Student: The target is an AsnC family protein from Paracoccus: MRPVFVQFRCVPGQTYAVADAIYEREIVSELYSTSGDYDLMAKVYIPEDEDVGHYLSENLFGIDGIMRTLTTMTFKAF

The starting nanobody, numbered sequentially, is: QVQLQESGGGLVQAGGSLRLSCAASGSSSSLIAMDWDRQAPGKQRELVATIFGSGGTYYADSVKGRFTISRDNAKNTVYLQMNSLKPEDTAVYYCNANVLTRDGNSREYWGQGTQVTVSS

In silico complex, binder last:
């Protein structure tokens, strides 16, 4: 399992509903509301043998209310 | 890569109707959302309507009940039906697509825009 960080921009007024839907997918270890160009940030653990884009698409990005995503890959924890 | 082409803009009298089309070409493994945005002269671009991959929709308050977004998957085309048009709806309308790429990021693709002018 390797962590990635995913930021979500949501349609106006739906950030909390989107956060609830993300949380229910049970693949997110941490989820925060954030300031700036994005509304939410999630820490997601991805199985080592999975394609990142495919895994995120199957588990997260079918949620209505998500406008944009930005995924930050990680390489090493210190 | 996704390319977007808007059409259907024009001049219409207040109270009239227009139907905008946004034809998408190119391959995409995962569509997150398609939007219509608009920008009037001297104003910031604003979100008008969104259709998600599931078929769910969102509308800005200023257009609720007057505008309808829809999609024809066979033609890879998104439509914006605009009824009861007002002079305040005068703007360039842009089609936008957000697509998940293999690296887990979404990428935005924009059309060139189509002018809608509503005369009183």
């Amino acid at each position: 399992m390797r962590p990635v960080f995913v930021q979500f921009r949501c349609v106006p007024g739906q950030t909390y509903a989107v956060a609830d839907a993300i949380y229910e997918r049970e693949i997110v270890s941490e989820l925060y509301s954030t300031s700036g160009d994005y509304d939410l940030m999630a820490k997601v653990y991805i199985p080592e043998d999975e394609d990142v884009g495919h895994y995120l698409s199957e588990n997260l990005f079918g949620i209505d209310g998500i406008m944009r995503t930005l995924t930050t890959m990680t390489f090493k924890a210190f | 890569q996704v390319q977007l082409q808007e059409s259907g803009g024009g001049l219409v009298q207040a109270g009239g109707s227009l139907r905008l089309s946004c034809a998408a070409s190119g391959s995409s493994s995962s569509l997150i959302a398609m939007d219509w945005d608009r920008q009037a002269p001297g104003k910031q671009r604003e979100l008008v309507a969104t259709i998600f991959g599931s078929g769910g929709t969102y509308y800005a308050d200023s257009v609720k009940g007057r505008f309808t977004i829809s999609r024809d998957n066979a033609k890879n085309t998104v439509y914006l039906q605009m009824n009861s048009l007002k002079p305040e709806d005068t703007a360039v309308y842009y089609c936008n697509a957000n697509v998940l790429t293999r690296d887990g990021n979404s990428r935005e693709y924009w059309g060139q825009g189509t002018q809608v002018t509503v005369s009183s």

Tutor: All structures and outcomes here are computational predictions about the interface, not measurements.

Student: The first mutant takes binder Asn98 to Trp in CDR3, where the asparagine only grazes target Met67 and Arg68. What happens?

Tutor: Predicted affinity is lower, and no reliable pose emerges. The large indole ring may not fit there.

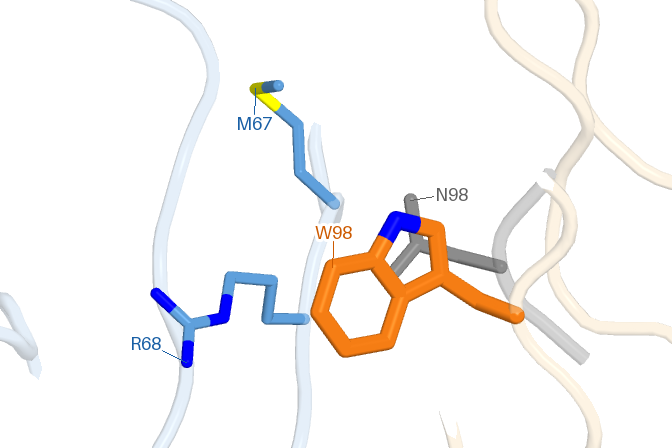
Asn98 to Trp near Met67 and Arg68, with the old side chain gray, the new one orange and target residues blue. In every panel, a dashed line is a polar contact in that particular model; the description keeps to bonds found in a majority of the models.

Student: In CDR2, Phe52 rests against target Val11, Asp64 and Gly65. What about Phe52 to Glu?

Tutor: That is predicted to destabilize the complex, leaving its arrangement uncertain. Glutamate probably gives up nonpolar packing while bringing negative charge near Asp64.

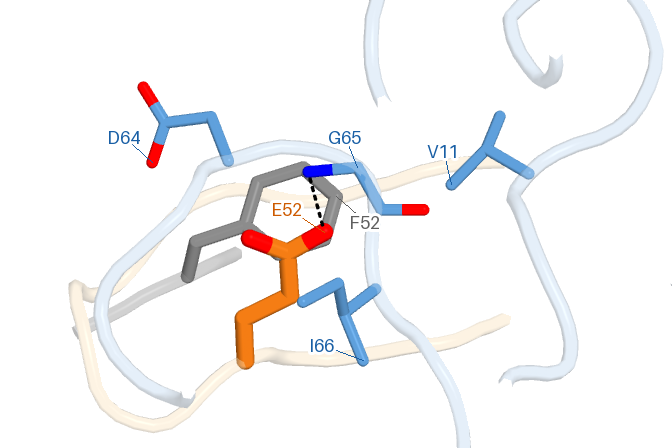
Phe52 to Glu, with target Val11, Asp64, Gly65 and Ile66.

Student: And Ser106 to Gln? This CDR3 serine lies against target Arg68 and Thr69, hydrogen-bonding to Thr69 through both backbone and side chain.

Tutor: The mutant is expected to be a weaker binder, with no dependable pose. Glutamine may be too long to reproduce serine's close bonding.

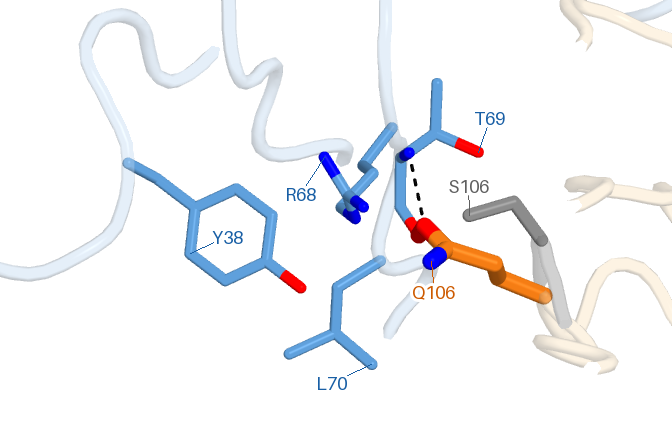
Ser106 to Gln, with target Tyr38, Arg68, Thr69 and Leu70.

Student: Gly56 in CDR2 just brushes target Asp64. How does Gly56 to Lys fare?

Tutor: Predicted affinity falls, and the binding geometry is unresolved. Although lysine could pair with aspartate, the loop may need glycine's flexibility or small size.

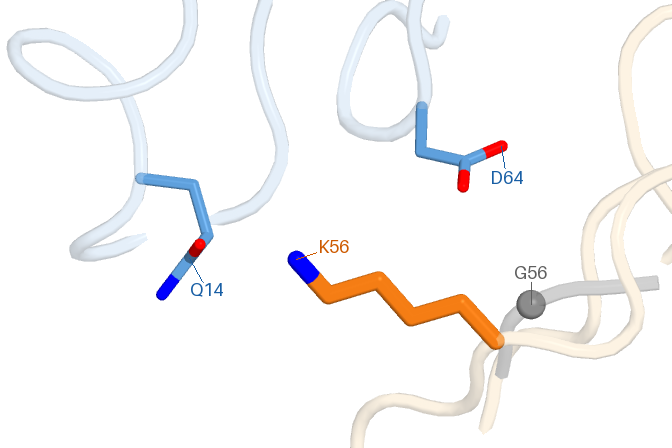
Gly56 to Lys, with target Gln14 and Asp64.

Student: Next is Asn105 to Ser, where the CDR3 asparagine hydrogen-bonds to the backbone of target Thr71.

Tutor: This swap is predicted to stabilize the complex and gives the new running best. Serine keeps that bond and packs against target Leu70, while binder Gly104 gains a backbone bond to Thr69. The shorter side chain may let the loop settle against this strand.

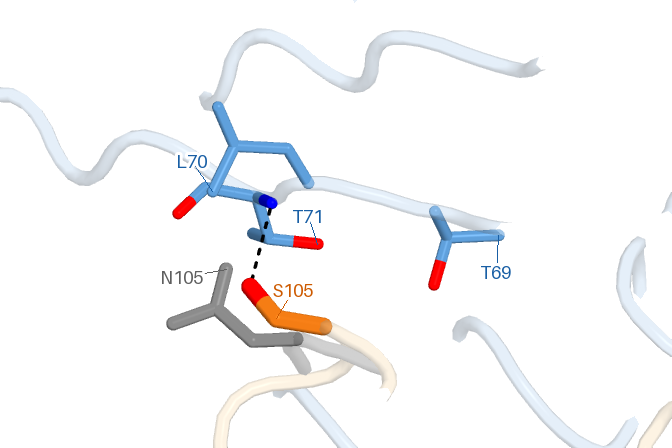
Asn105 to Ser, with target Thr69, Leu70 and Thr71.

Student: What about Ile32 to Leu in CDR1? The isoleucine contacts target Ile66 and Met67.

Tutor: The mutant is expected to be a stronger binder, so Leu32 carries forward. It retains both contacts and also reaches target Arg68, perhaps because branching farther from the backbone suits this surface.

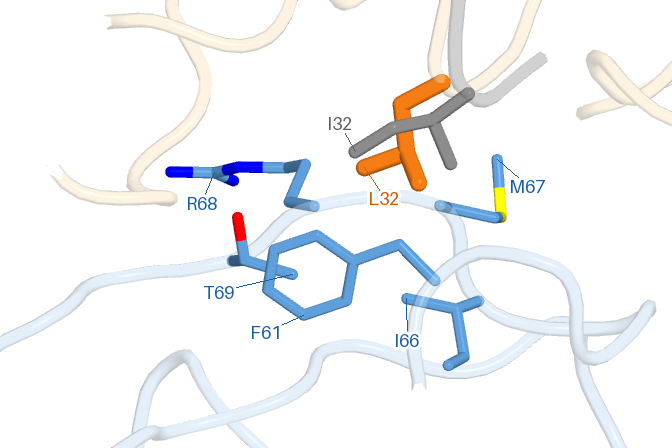
Ile32 to Leu, with target Phe61, Ile66, Met67, Arg68 and Thr69.

Student: Binder Ser106 still has its hydrogen bonds to target Thr69. What does Ser106 to Gly do?

Tutor: Predicted affinity is much lower. The backbone bonds survive, but the side-chain bond goes, as does one from binder Asp103 to target Thr71. Smallness alone seems insufficient: the hydroxyl probably helps anchor the loop.

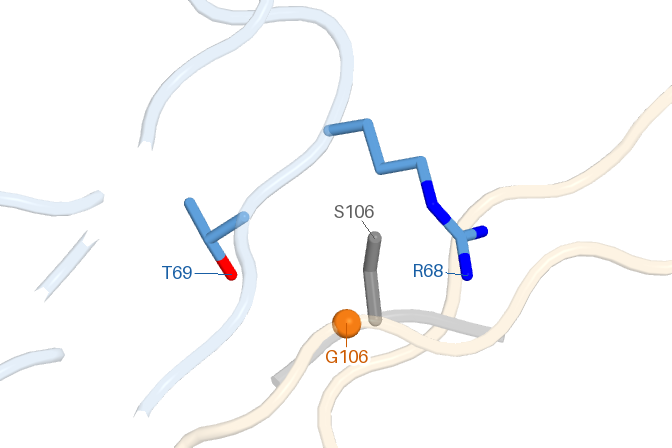
Ser106 to Gly, with target Arg68 and Thr69.

Student: And Gly104 to His, where the glycine's backbone bonds to target Thr69?

Tutor: It is predicted to destabilize the complex greatly, and no trustworthy pose results. Possibly the polar ring is a poor match for nearby nonpolar target residues such as Leu56.

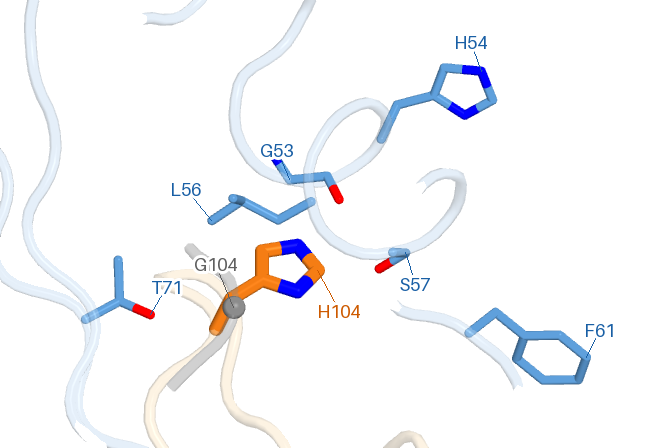
Gly104 to His, with target Gly53, His54, Leu56, Ser57, Phe61 and Thr71.

Student: Arg102 in CDR3 forms a salt bridge with target Asp51 and a backbone bond with Gly53. What follows from Arg102 to Glu?

Tutor: Predicted affinity is about the same, so the running best keeps arginine. Glutamate hardly meets either partner, while binder Asn98 gains a bond to the target Met67 backbone. The salt bridge may contribute little, or its loss may be offset.

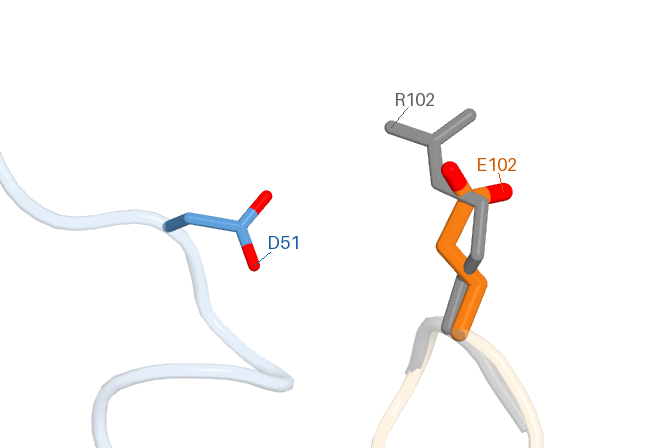
Arg102 to Glu, with target Asp51.

Student: Now Thr50 to Ala, Leu100 to Ile and Gly104 to Phe come together. Thr50 in CDR2 skims target Val11 and Met67, Leu100 packs against Phe61, and Gly104 has its backbone bond to Thr69.

Tutor: This mutant is expected to be a far stronger binder and becomes the running best. Phe104 keeps the bond and nestles among target Val6, Leu56, Ser57, Leu60 and Thr69. Ala50 packs against target Met67, as binder Ala33, Asp35 and Phe52 now do, whereas Ile100 makes only glancing contact. Burying a hydrophobic ring where polar histidine fared poorly is a plausible explanation, but no swap can be credited alone.

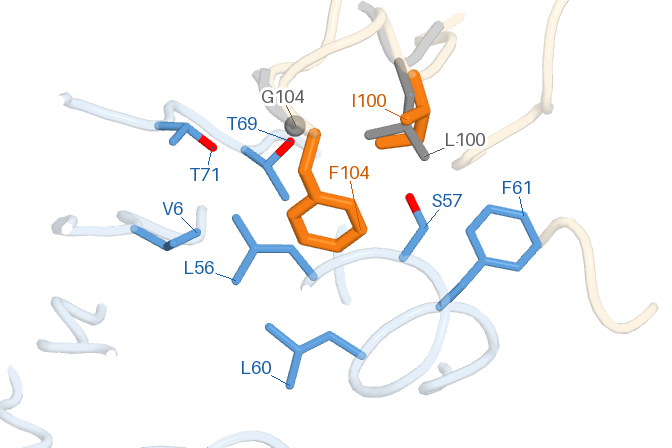
Gly104 to Phe and Leu100 to Ile, with target Val6, Leu56, Ser57, Leu60, Phe61, Thr69 and Thr71.

Student: Ser54 in CDR2 hydrogen-bonds to target Asp64. What about Ser54 to Pro?

Tutor: Predicted affinity drops sharply. Proline lies against target Gly62 and Asp64 but cannot donate that bond, and binder Phe104 loses touch with Val6 and Leu56. The rigid ring may shift how the whole nanobody sits.

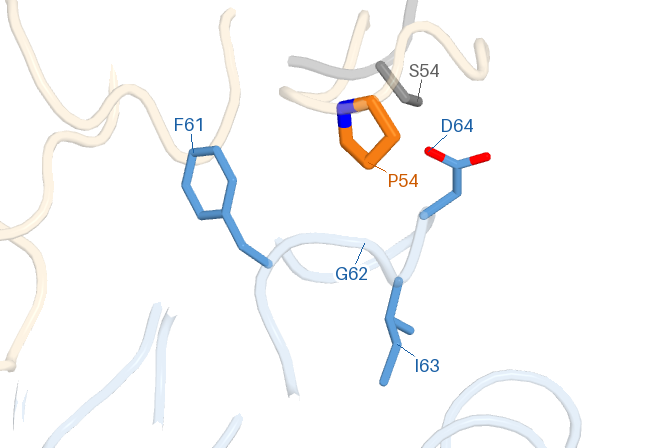
Ser54 to Pro, with target Phe61, Gly62, Ile63 and Asp64.

Student: And Val99 to Ile, at a CDR3 position with no consistent target contact?

Tutor: Predicted affinity is essentially unchanged, and valine stays. Isoleucine makes no lasting contact either, which probably explains the indifference.

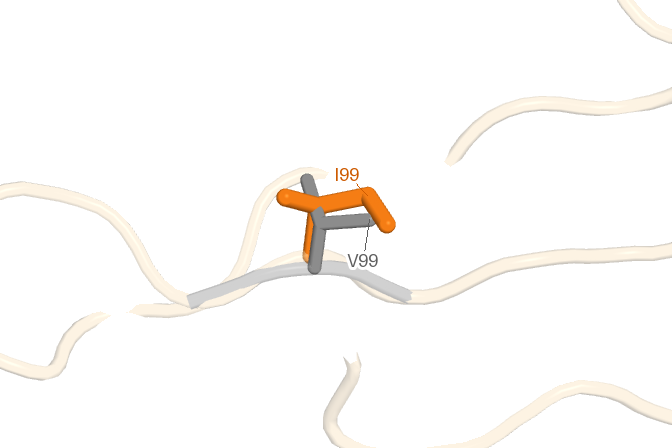
Val99 to Ile, with no target residue close enough to draw.

Student: Ala33 in CDR1 touches target Met67. How does Ala33 to Val do?

Tutor: It is predicted to stabilize the complex and joins the running best. Valine still meets Met67, while binder Leu32 loses that contact and Ser106 gains one with target Arg68. The two extra methyl groups may fill the space beside the methionine more snugly.

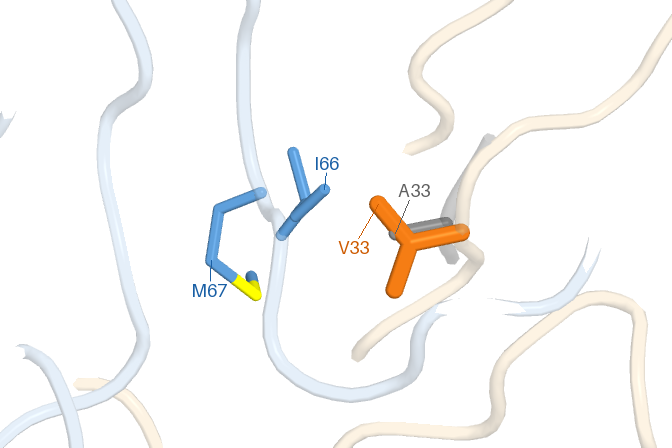
Ala33 to Val, with target Ile66 and Met67.

Student: What about combining Leu32 to Ile, Phe104 to Leu and Ser105 to Asn? Leu32 contacts target Ile66 and Arg68, Phe104 occupies the patch around Leu56, and Ser105 bonds to the Thr71 backbone.

Tutor: A much weaker binder is expected. Ile32 loses Arg68, Leu104 leaves the patch for target Val52 and Gly53, and Asn105 scarcely reaches Leu70 and Thr71. Poorer filling of the patch may matter, but the other two swaps undo earlier gains, so the causes cannot be separated.

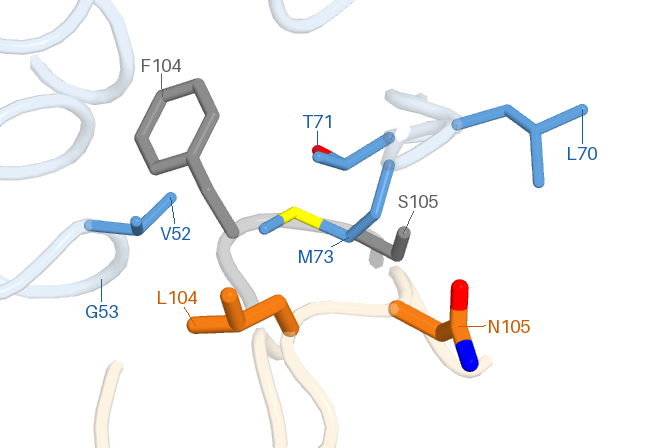
Phe104 to Leu and Ser105 to Asn, with the old binder laid onto the new pose beside target Val52, Gly53, Leu70, Thr71 and Met73.

Student: Then there is Leu32 to Phe with Phe52 to Lys and Asn98 to Trp. Leu32 meets target Ile66 and Arg68, Phe52 covers Val11, Asp64, Gly65 and Met67, and Asn98 lightly touches Met67 and Arg68.

Tutor: Together they are predicted to destabilize the complex severely, with no credible pose. Trp98 was already unfavorable alone, and lysine, like glutamate, replaces a packing ring with a charge. The effect of Phe32 itself is unknown.

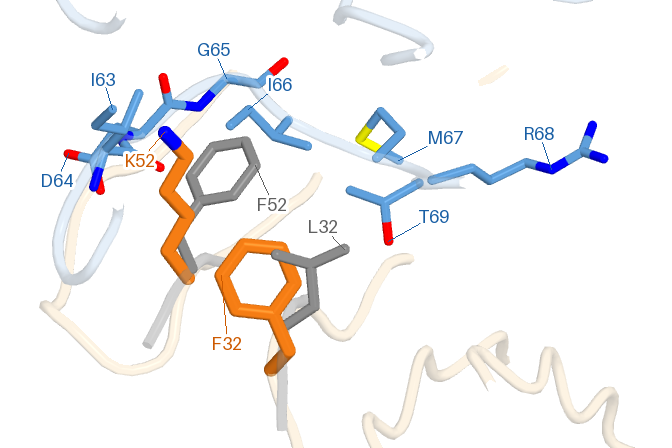
Phe52 to Lys and Leu32 to Phe, with the mutant laid onto the earlier pose beside target Ile63 through Thr69.

Student: And Ser106 to Leu, where serine touches target Arg68 and hydrogen-bonds to Thr69?

Tutor: Predicted affinity is far lower. Leucine packs against both residues, but all of this position's hydrogen bonds vanish. Alongside glutamine and glycine, this suggests a need for both compactness and a hydroxyl.

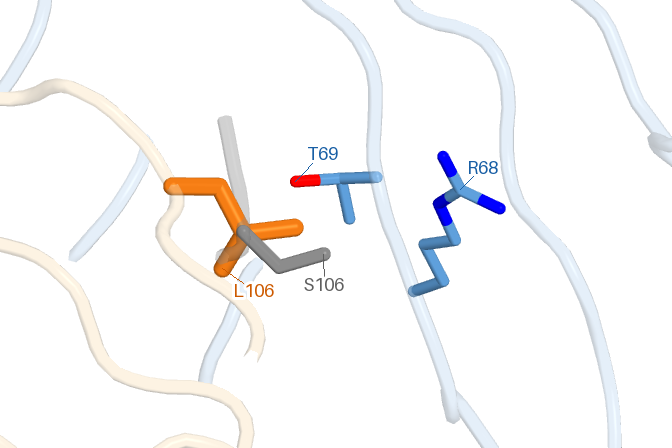
Ser106 to Leu, with target Arg68 and Thr69.

Student: Which design is best overall?

Tutor: The one carrying Ile32 to Leu, Ala33 to Val, Thr50 to Ala, Leu100 to Ile, Gly104 to Phe and Asn105 to Ser. It has a confidently modelled interface and is expected to be a far stronger binder than the start.

Its sequence is: QVQLQESGGGLVQAGGSLRLSCAASGSSSSLLVMDWDRQAPGKQRELVAAIFGSGGTYYADSVKGRFTISRDNAKNTVYLQMNSLKPEDTAVYYCNANVITRDFSSREYWGQGTQVTVSS

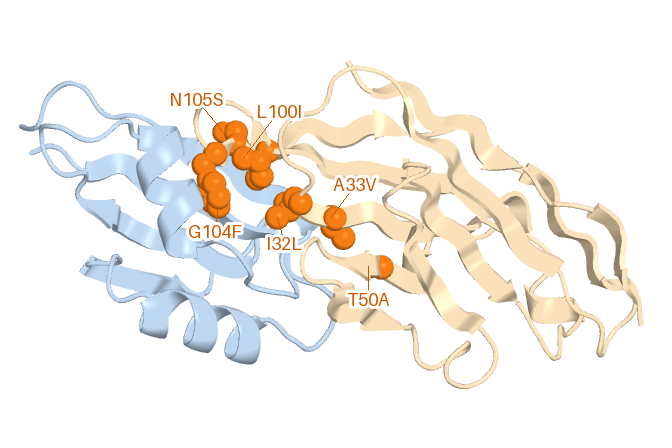
The final complex, with the target pale blue, the binder pale orange and side chains differing from the start as orange spheres.

Student: So what does this target want from a binder?

Tutor: The predictions favor CDR3 hydrogen-bonding along the target strand at Thr69 and Thr71, using the backbone of binder residues 103, 104 and 106 and compact serines at 105 and 106. They also favor Phe104 in the hydrophobic patch of target Val6, Leu56 and Leu60, though it only appears alongside other swaps.

Around target Ile66, Met67 and Arg68, they favor modest nonpolar side chains: binder Leu32, Val33 and, less certainly, Ala50. In CDR2, they favor Phe52 against target Val11 and Met67, and Ser54 bonding to Asp64. Binder positions 99 and 102 tolerate the swaps tried.

They disfavor charge at binder position 52, proline at 54, lysine at 56, tryptophan at 98, histidine at 104, and either enlarging or removing the side chain of Ser106.